The target was a peptidase M41 domain-containing protein from Alphaproteobacteria.

Target sequence: MRMKIKLEAAYHEAGHIVAAKRSIFHDVVGGVDLEAYGAGGTHISLSKTKLRNAGKIQSPSSQHDKDVAKDLAVVLTAGFAAEQIAAQKNLALTPNRQCADPDYDFLDDVLQNAGLSRKTDRAELAAHTLLTQEWEKVERIAALAFEKGGLSSAQLDELINEILL

Starting binder: PKYRLRVFFFGDPELLEILRRLERLRARRREFGPGGSSSDDDDEMEELEERLERHWEKSRRLLMQFYKEKR

The two are predicted to dock like this:
Amino acid sequence: MRMKIKLEAAYHEAGHIVAAKRSIFHDVVGGVDLEAYGAGGTHISLSKTKLRNAGKIQSPSSQHDKDVAKDLAVVLTAGFAAEQIAAQKNLALTPNRQCADPDYDFLDDVLQNAGLSRKTDRAELAAHTLLTQEWEKVERIAALAFEKGGLSSAQLDELINEILL
Amino acid sequence: PKYRLRVFFFGDPELLEILRRLERLRARRREFGPGGSSSDDDDEMEELEERLERHWEKSRRLLMQFYKEKR
Repeated sequence: MRMKIKLEAAYHEAGHIVAAKRSIFHDVVGGVDLEAYGAGGTHISLSKTKLRNAGKIQSPSSQHDKDVAKDLAVVLTAGFAAEQIAAQKNLALTPNRQCADPDYDFLDDVLQNAGLSRKTDRAELAAHTLLTQEWEKVERIAALAFEKGGLSSAQLDELINEILL
Repeated sequence: PKYRLRVFFFGDPELLEILRRLERLRARRREFGPGGSSSDDDDEMEELEERLERHWEKSRRLLMQFYKEKR
């Protein structure tokens, strides 16, 4: 018997989704998948539209400044931040930093490459602040994703429009 | 178990098609349970995951160039 989908995973991925939707440079490009026992996945990309609106890019291969890396750092830390906030509100939940190792491994690479290697704490604080302010939206996404075991891109887009994210 | 936030350089038609196909196969798997999917579905999912990983690897290289500190 496969293990049940964990609620912590739903909050983790919802945190990434909310942070990506609020990002001025990144956006969600697919749905969310919740796999048995804490596995899950979310897909995002740089957004040409958002970059253009922010005046940042004329070519996708151009080098960029630190602002885009800082913005991604907030998105990368938002998964574990959502677990922490959820656990503060529901003591049956337990954050699992080890499950977020891939997020933090990539974060370390991104920050070091951008010359920001000591900024992890600031990204974490920004993620926590953002998700606390948007918690009702994190909750809506996590609840529906948990109920369904994931959300297709169409289902996620519909919910995002409904909750004005 | 590990969470995977996959960050892509930019969405393209091939990436979006891979994700759409995976979404359909995963939805079928959830509806019928782990033992209800066909071996053809399992093979297709594995192939799509490999293609997705290659797309992600390419994106990682491009993103690192994009995020690189200016000189």

All structures and binding outcomes here were computer predictions, not measurements.

The binder mutation Leu5→Tyr was expected to weaken the complex greatly. Leu5, on the binder's strand, had nestled among the target's His16, Thr42, Ile44, Val75 and Leu76. The variant could not be placed reliably, so its contacts were unknown, but a larger, more polar ring probably did not fit this pocket. The starting binder remained the working design.

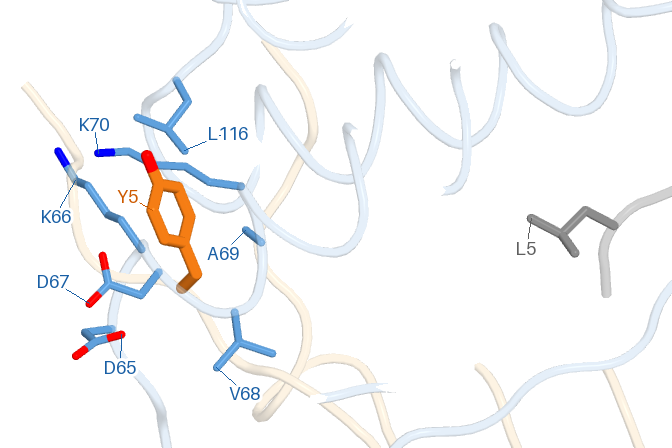
Leu5→Tyr overlaid on the earlier pose, with the old side chain gray, the new one orange and target residues, including Asp65, Val68 and Leu116, blue. Throughout, dashed lines are the polar contacts of just the one model drawn; the text follows the consensus of the predictions, so the two can differ.

In the Arg26→Tyr variant, predicted recognition of the target was better. On the binder's first helix, Arg26 had formed a salt bridge with target Asp33. Tyrosine gave up the charge pairing but lay against both Asp33 and Ala36, suggesting that a ring covered this patch more effectively. The binder's Arg4 and Arg6 also gained contact with target Tyr37. The mutation was kept.

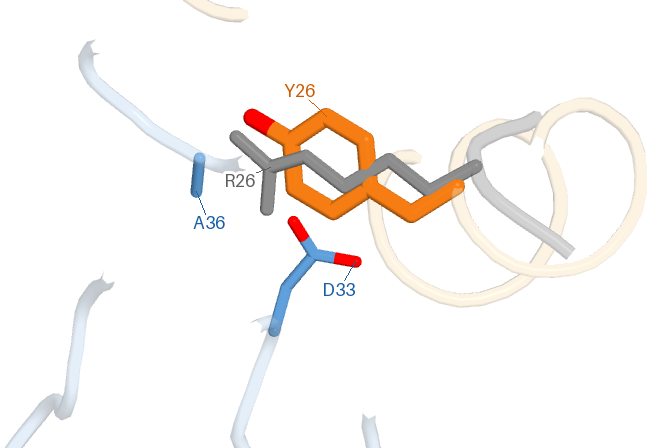
Arg26→Tyr beside the target's Asp33 and Ala36.

Arg6→Phe, on the strand, gave a likely better binder than the working design, as modelled. Phenylalanine retained the backbone hydrogen bonds to target Thr42 and Ile44 and the contacts with Tyr37 and His43, rings that may have preferred an uncharged, hydrophobic neighbour. The binder's Glu49 and Leu52 now met Tyr37 too. Phe6 was carried forward.

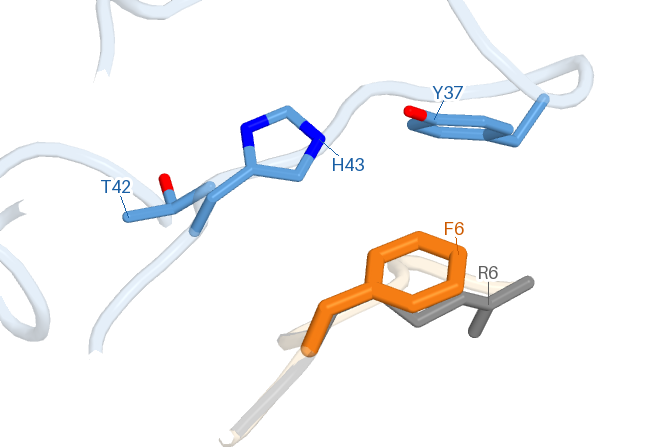
Arg6→Phe with the target's Tyr37, Thr42 and His43.

Glu69→Phe, in the binder's tail, was expected to leave the complex about as stable. Either residue touched target Lys66 and Ala114 and formed a backbone hydrogen bond with Asn113, which needed no particular side chain. The ring found no new partner and was not adopted.

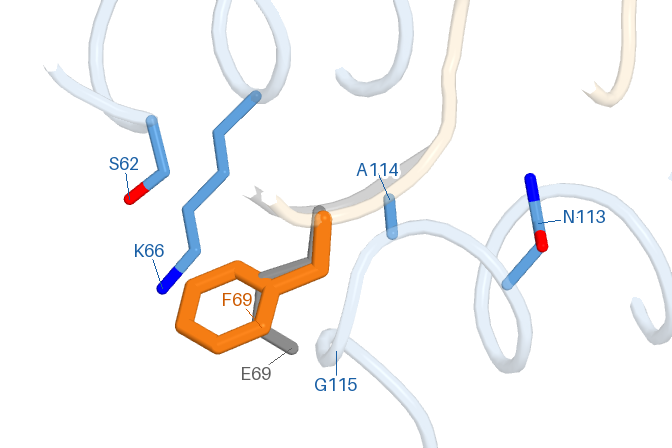
Glu69→Phe near the target's Lys66, Asn113 and Ala114.

In the Arg60→Lys variant, computed recognition of the target was intact. This residue of the second helix still leaned on target Phe106 but lost its salt bridge to Asp109, so that bridge apparently contributed little. Arg60 stayed.

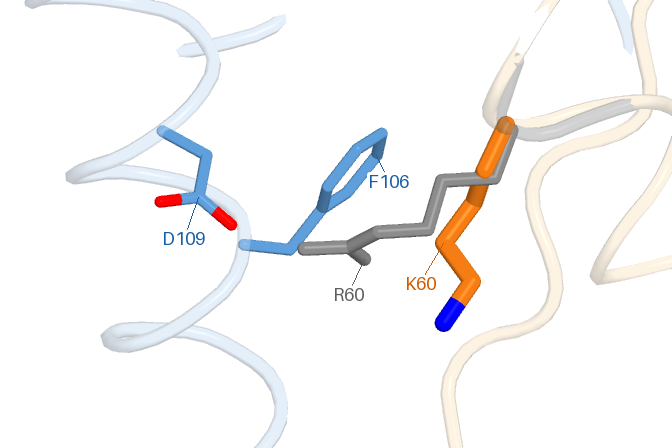
Arg60→Lys with the target's Phe106 and Asp109.

Gly11→Leu and Tyr67→Val together made a binder predicted to outperform the working design. In the loop after the strand, Gly11 had only grazed target Ser45, whereas leucine offered a nonpolar side chain to Val29 and Ser45. On the second helix, Val67 stayed against target Val68 and Ala69 and gained a backbone hydrogen bond to His64, but lacked tyrosine's hydrogen bond to His26 and its reach to Leu72 and Val110. The binder's Phe9 gained contacts while Phe10 lost some. Both mutations were kept, and neither could be credited alone.

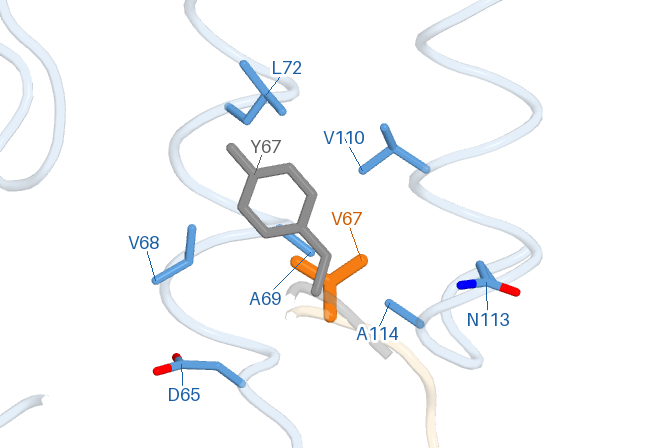
Tyr67→Val among the target's Val68, Ala69, Leu72 and Val110.

Lys68→Tyr was expected to make little difference to the strength of the complex. This tail residue exchanged a backbone hydrogen bond to target His64 for contact with Asn113, while binder Val67 slipped off target Val68. The changes may have cancelled out, and Lys68 was retained.

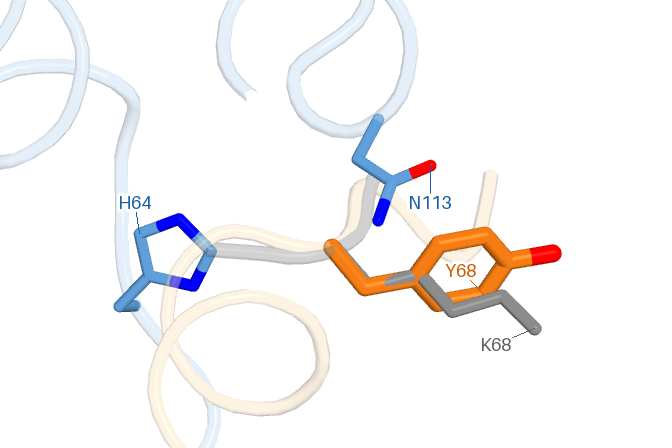
Lys68→Tyr with the target's His64 and Asn113.

In the Glu49→Trp variant, modelled recognition was poorer. Glu49, on the second helix, had rested against target Tyr37, but tryptophan found no lasting partner. The binder's Arg4 and Phe6 also lost Tyr37, suggesting that the bulky ring disturbed the whole cluster around it. The mutation was dropped.

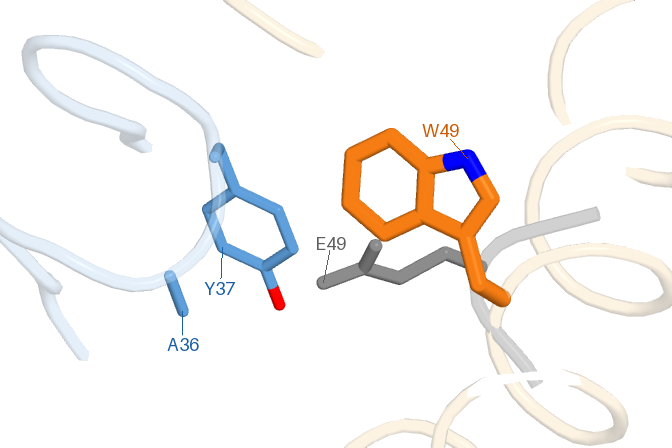
Glu49→Trp near the target's Ala36 and Tyr37.

Arg30→Ala gave what was predicted to be a far poorer binder than the working design. From the first helix, Arg30 had formed a salt bridge with target Asp33 and lain along Gly149 and Gly150. No dependable pose emerged for the variant, plausibly because alanine supplied neither the charge nor the reach. Arg30 stayed.

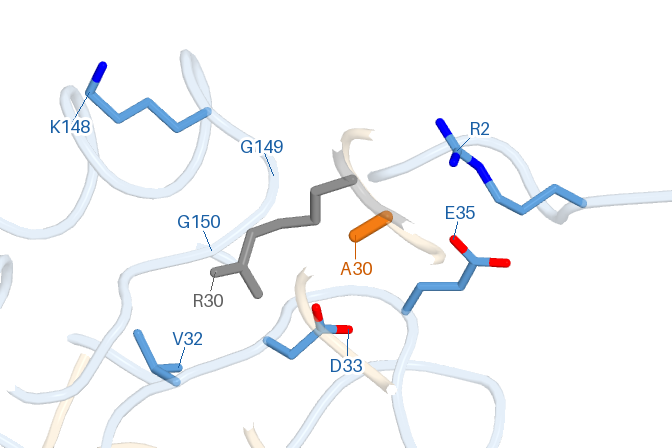
Arg30→Ala overlaid on the earlier pose, with the target's Asp33, Gly149 and Gly150.

Phe9→Thr, just past the strand, was expected to weaken the complex. Phenylalanine had spread across target Leu46, Gln58, Ser59 and Pro60, whereas threonine kept only the Leu46 contact and the backbone hydrogen bond to Gln58. Binder Phe10 took over Ser59 and Pro60, but the second helix lost hydrophobic contacts. The large ring probably helped seat both loop and helix, and it was retained.

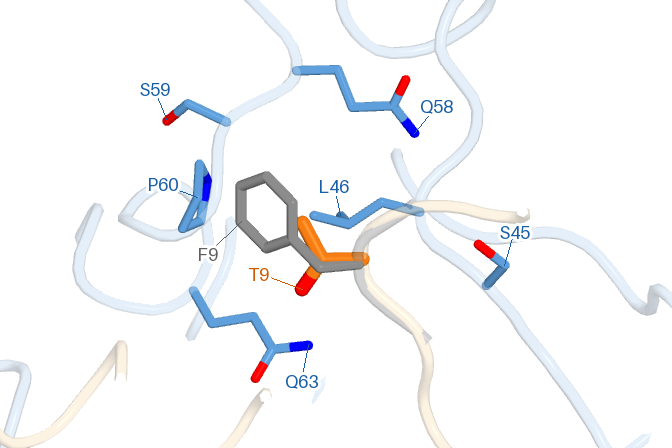
Phe9→Thr with the target's Leu46, Gln58, Ser59 and Pro60.

In the variant combining Leu22→Phe and Leu52→Tyr, one on each helix, predicted recognition was much poorer. Leu22 had merely brushed target Tyr37, and phenylalanine made no stable contact. Position 52 left Tyr37 to touch and hydrogen-bond with target His43, while binder Arg4 lost Tyr37 and binder Phe9 lost target Gln58. Added bulk may have shifted the binder, though neither mutation could be singled out. Both were discarded.

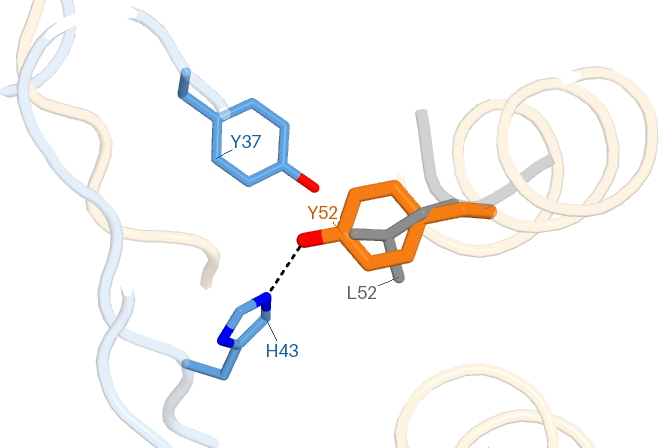
Leu52→Tyr with the target's Tyr37 and His43.

Phe6→Leu left the binder likely on par with the working design, by prediction. Leucine preserved the strand's backbone bonds and its contacts with target Tyr37 and His43. The earlier gain over arginine therefore seemed to reflect hydrophobic character more than aromaticity. Phe6 remained.

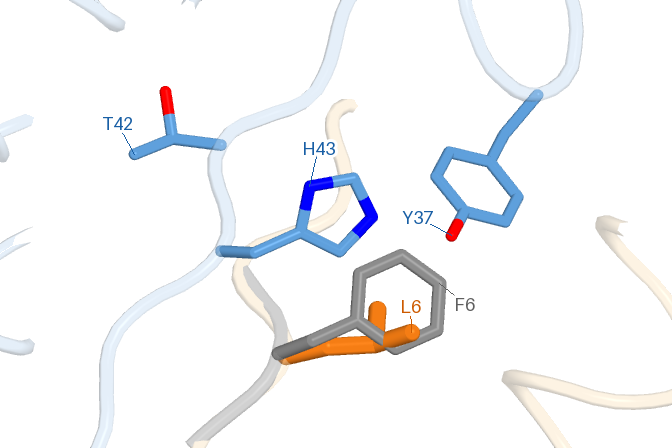
Phe6→Leu beside the target's Tyr37, Thr42 and His43.

Tyr3→Phe, just before the strand, was expected to leave the complex essentially unchanged. The ring still sat among target Ala9, His12, Ala39 and Cys99, and the backbone bond to Cys99 held. The hydroxyl appeared dispensable, but the working design kept Tyr3.

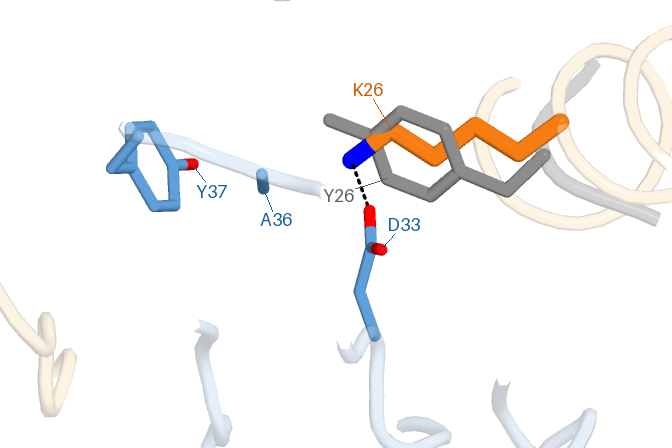
Tyr3→Phe among the target's Ala9, His12, Ala39 and Cys99.

In the Tyr26→Lys variant, computed recognition was poorer. Lysine restored a salt bridge to target Asp33 but lost Ala36, and the binder's Arg29 and Arg30 lost their own bridges to Asp33. As with the original arginine, another positive charge here seemed less useful than a ring, perhaps because of competition for the same carboxylate. Tyr26 stayed.

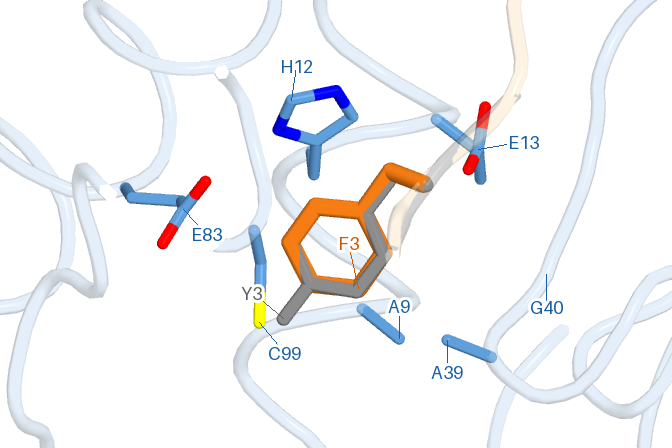
Tyr26→Lys with the target's Asp33, Ala36 and Tyr37.

Phe66→Arg with Glu69→Ser gave a predicted poorer binder than the working design. Phe66, late in the second helix, had occupied a largely nonpolar patch formed by target Leu46, Leu51, Ser59, Pro60 and Val68, whereas arginine only skimmed Ser61 and His64. Ser69 lost the tail's hold on target His64 and Asn113 through Gly115. Losing the hydrophobic ring was a plausible cause, but the mutations were not tested separately. Neither was kept.

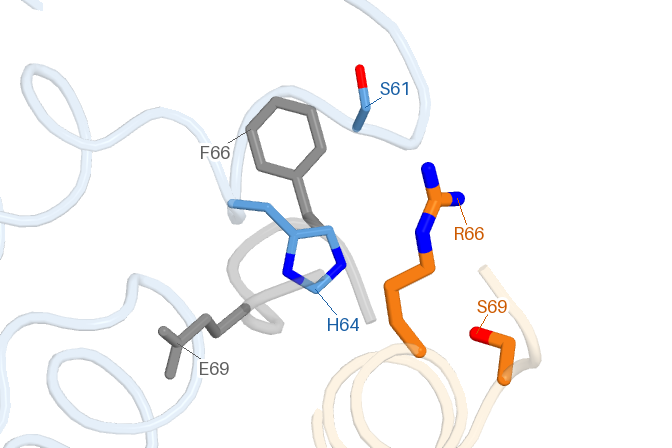
Phe66→Arg and Glu69→Ser, with the old binder overlaid on the new pose, near the target's Ser61 and His64.

Lys68→Thr was expected neither to strengthen nor to weaken the complex. A hydrogen bond to target Asn113 replaced the backbone bond to His64. As with tyrosine, the position seemed free to switch partners at little cost. Lys68 remained.

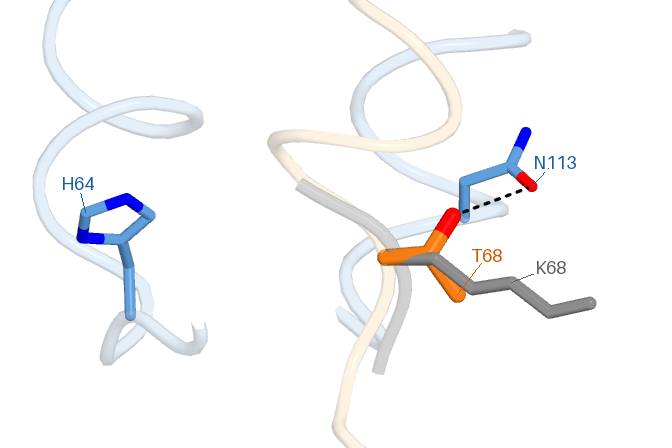
Lys68→Thr with the target's His64 and Asn113.

In the variant carrying Gln65→Arg and Glu69→Lys, predicted recognition was intact. On the second helix, Arg65 made only glancing contact with target Pro60, where glutamine had rested. Lys69 kept the backbone bond to target Asn113 and touched His64 and Ala114, suggesting that charge mattered little there. The pair was not adopted.

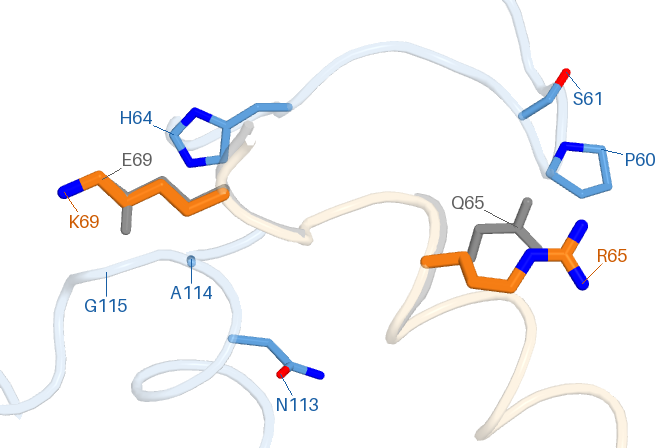
Gln65→Arg and Glu69→Lys near the target's Pro60, His64, Asn113 and Ala114.

The best design overall carried Arg6→Phe, Gly11→Leu, Arg26→Tyr and Tyr67→Val. It was predicted to bind far better than the starting binder, with a confidently modelled interface.

Final binder: PKYRLFVFFFLDPELLEILRRLERLYARRREFGPGGSSSDDDDEMEELEERLERHWEKSRRLLMQFVKEKR

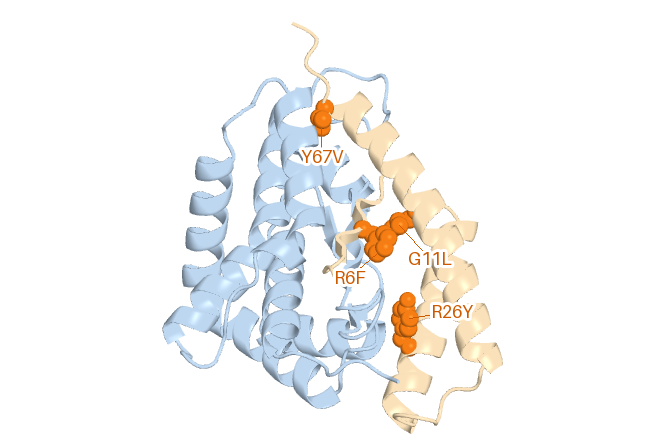
The whole final complex, with the target pale blue, the binder pale orange and side chains that differ from the start as orange spheres.

The predictions favored a binder strand paired through its backbone with target Gly40, Thr42, Ile44 and Leu46, with hydrophobic side chains along and beside it. On the binder, that meant an aromatic ring at position 3, leucine at 5, phenylalanine or leucine at 6, and phenylalanine at 9. Facing target Asp33, they favored tyrosine over a positive residue at 26, but the long, charged arginine at 30. Binder Leu11 and Val67 were supported only as a pair, and the case for a hydrophobic ring at 66 also rested on a double mutation.

Binder positions 60, 65, 68 and 69 tolerated substitutions without predicted gain. The changes to avoid were tyrosine in the pocket at 5, small side chains at 9 or 30, tryptophan at 49 beside target Tyr37, larger rings at 22 and 52 together, and arginine at 66 combined with serine at 69.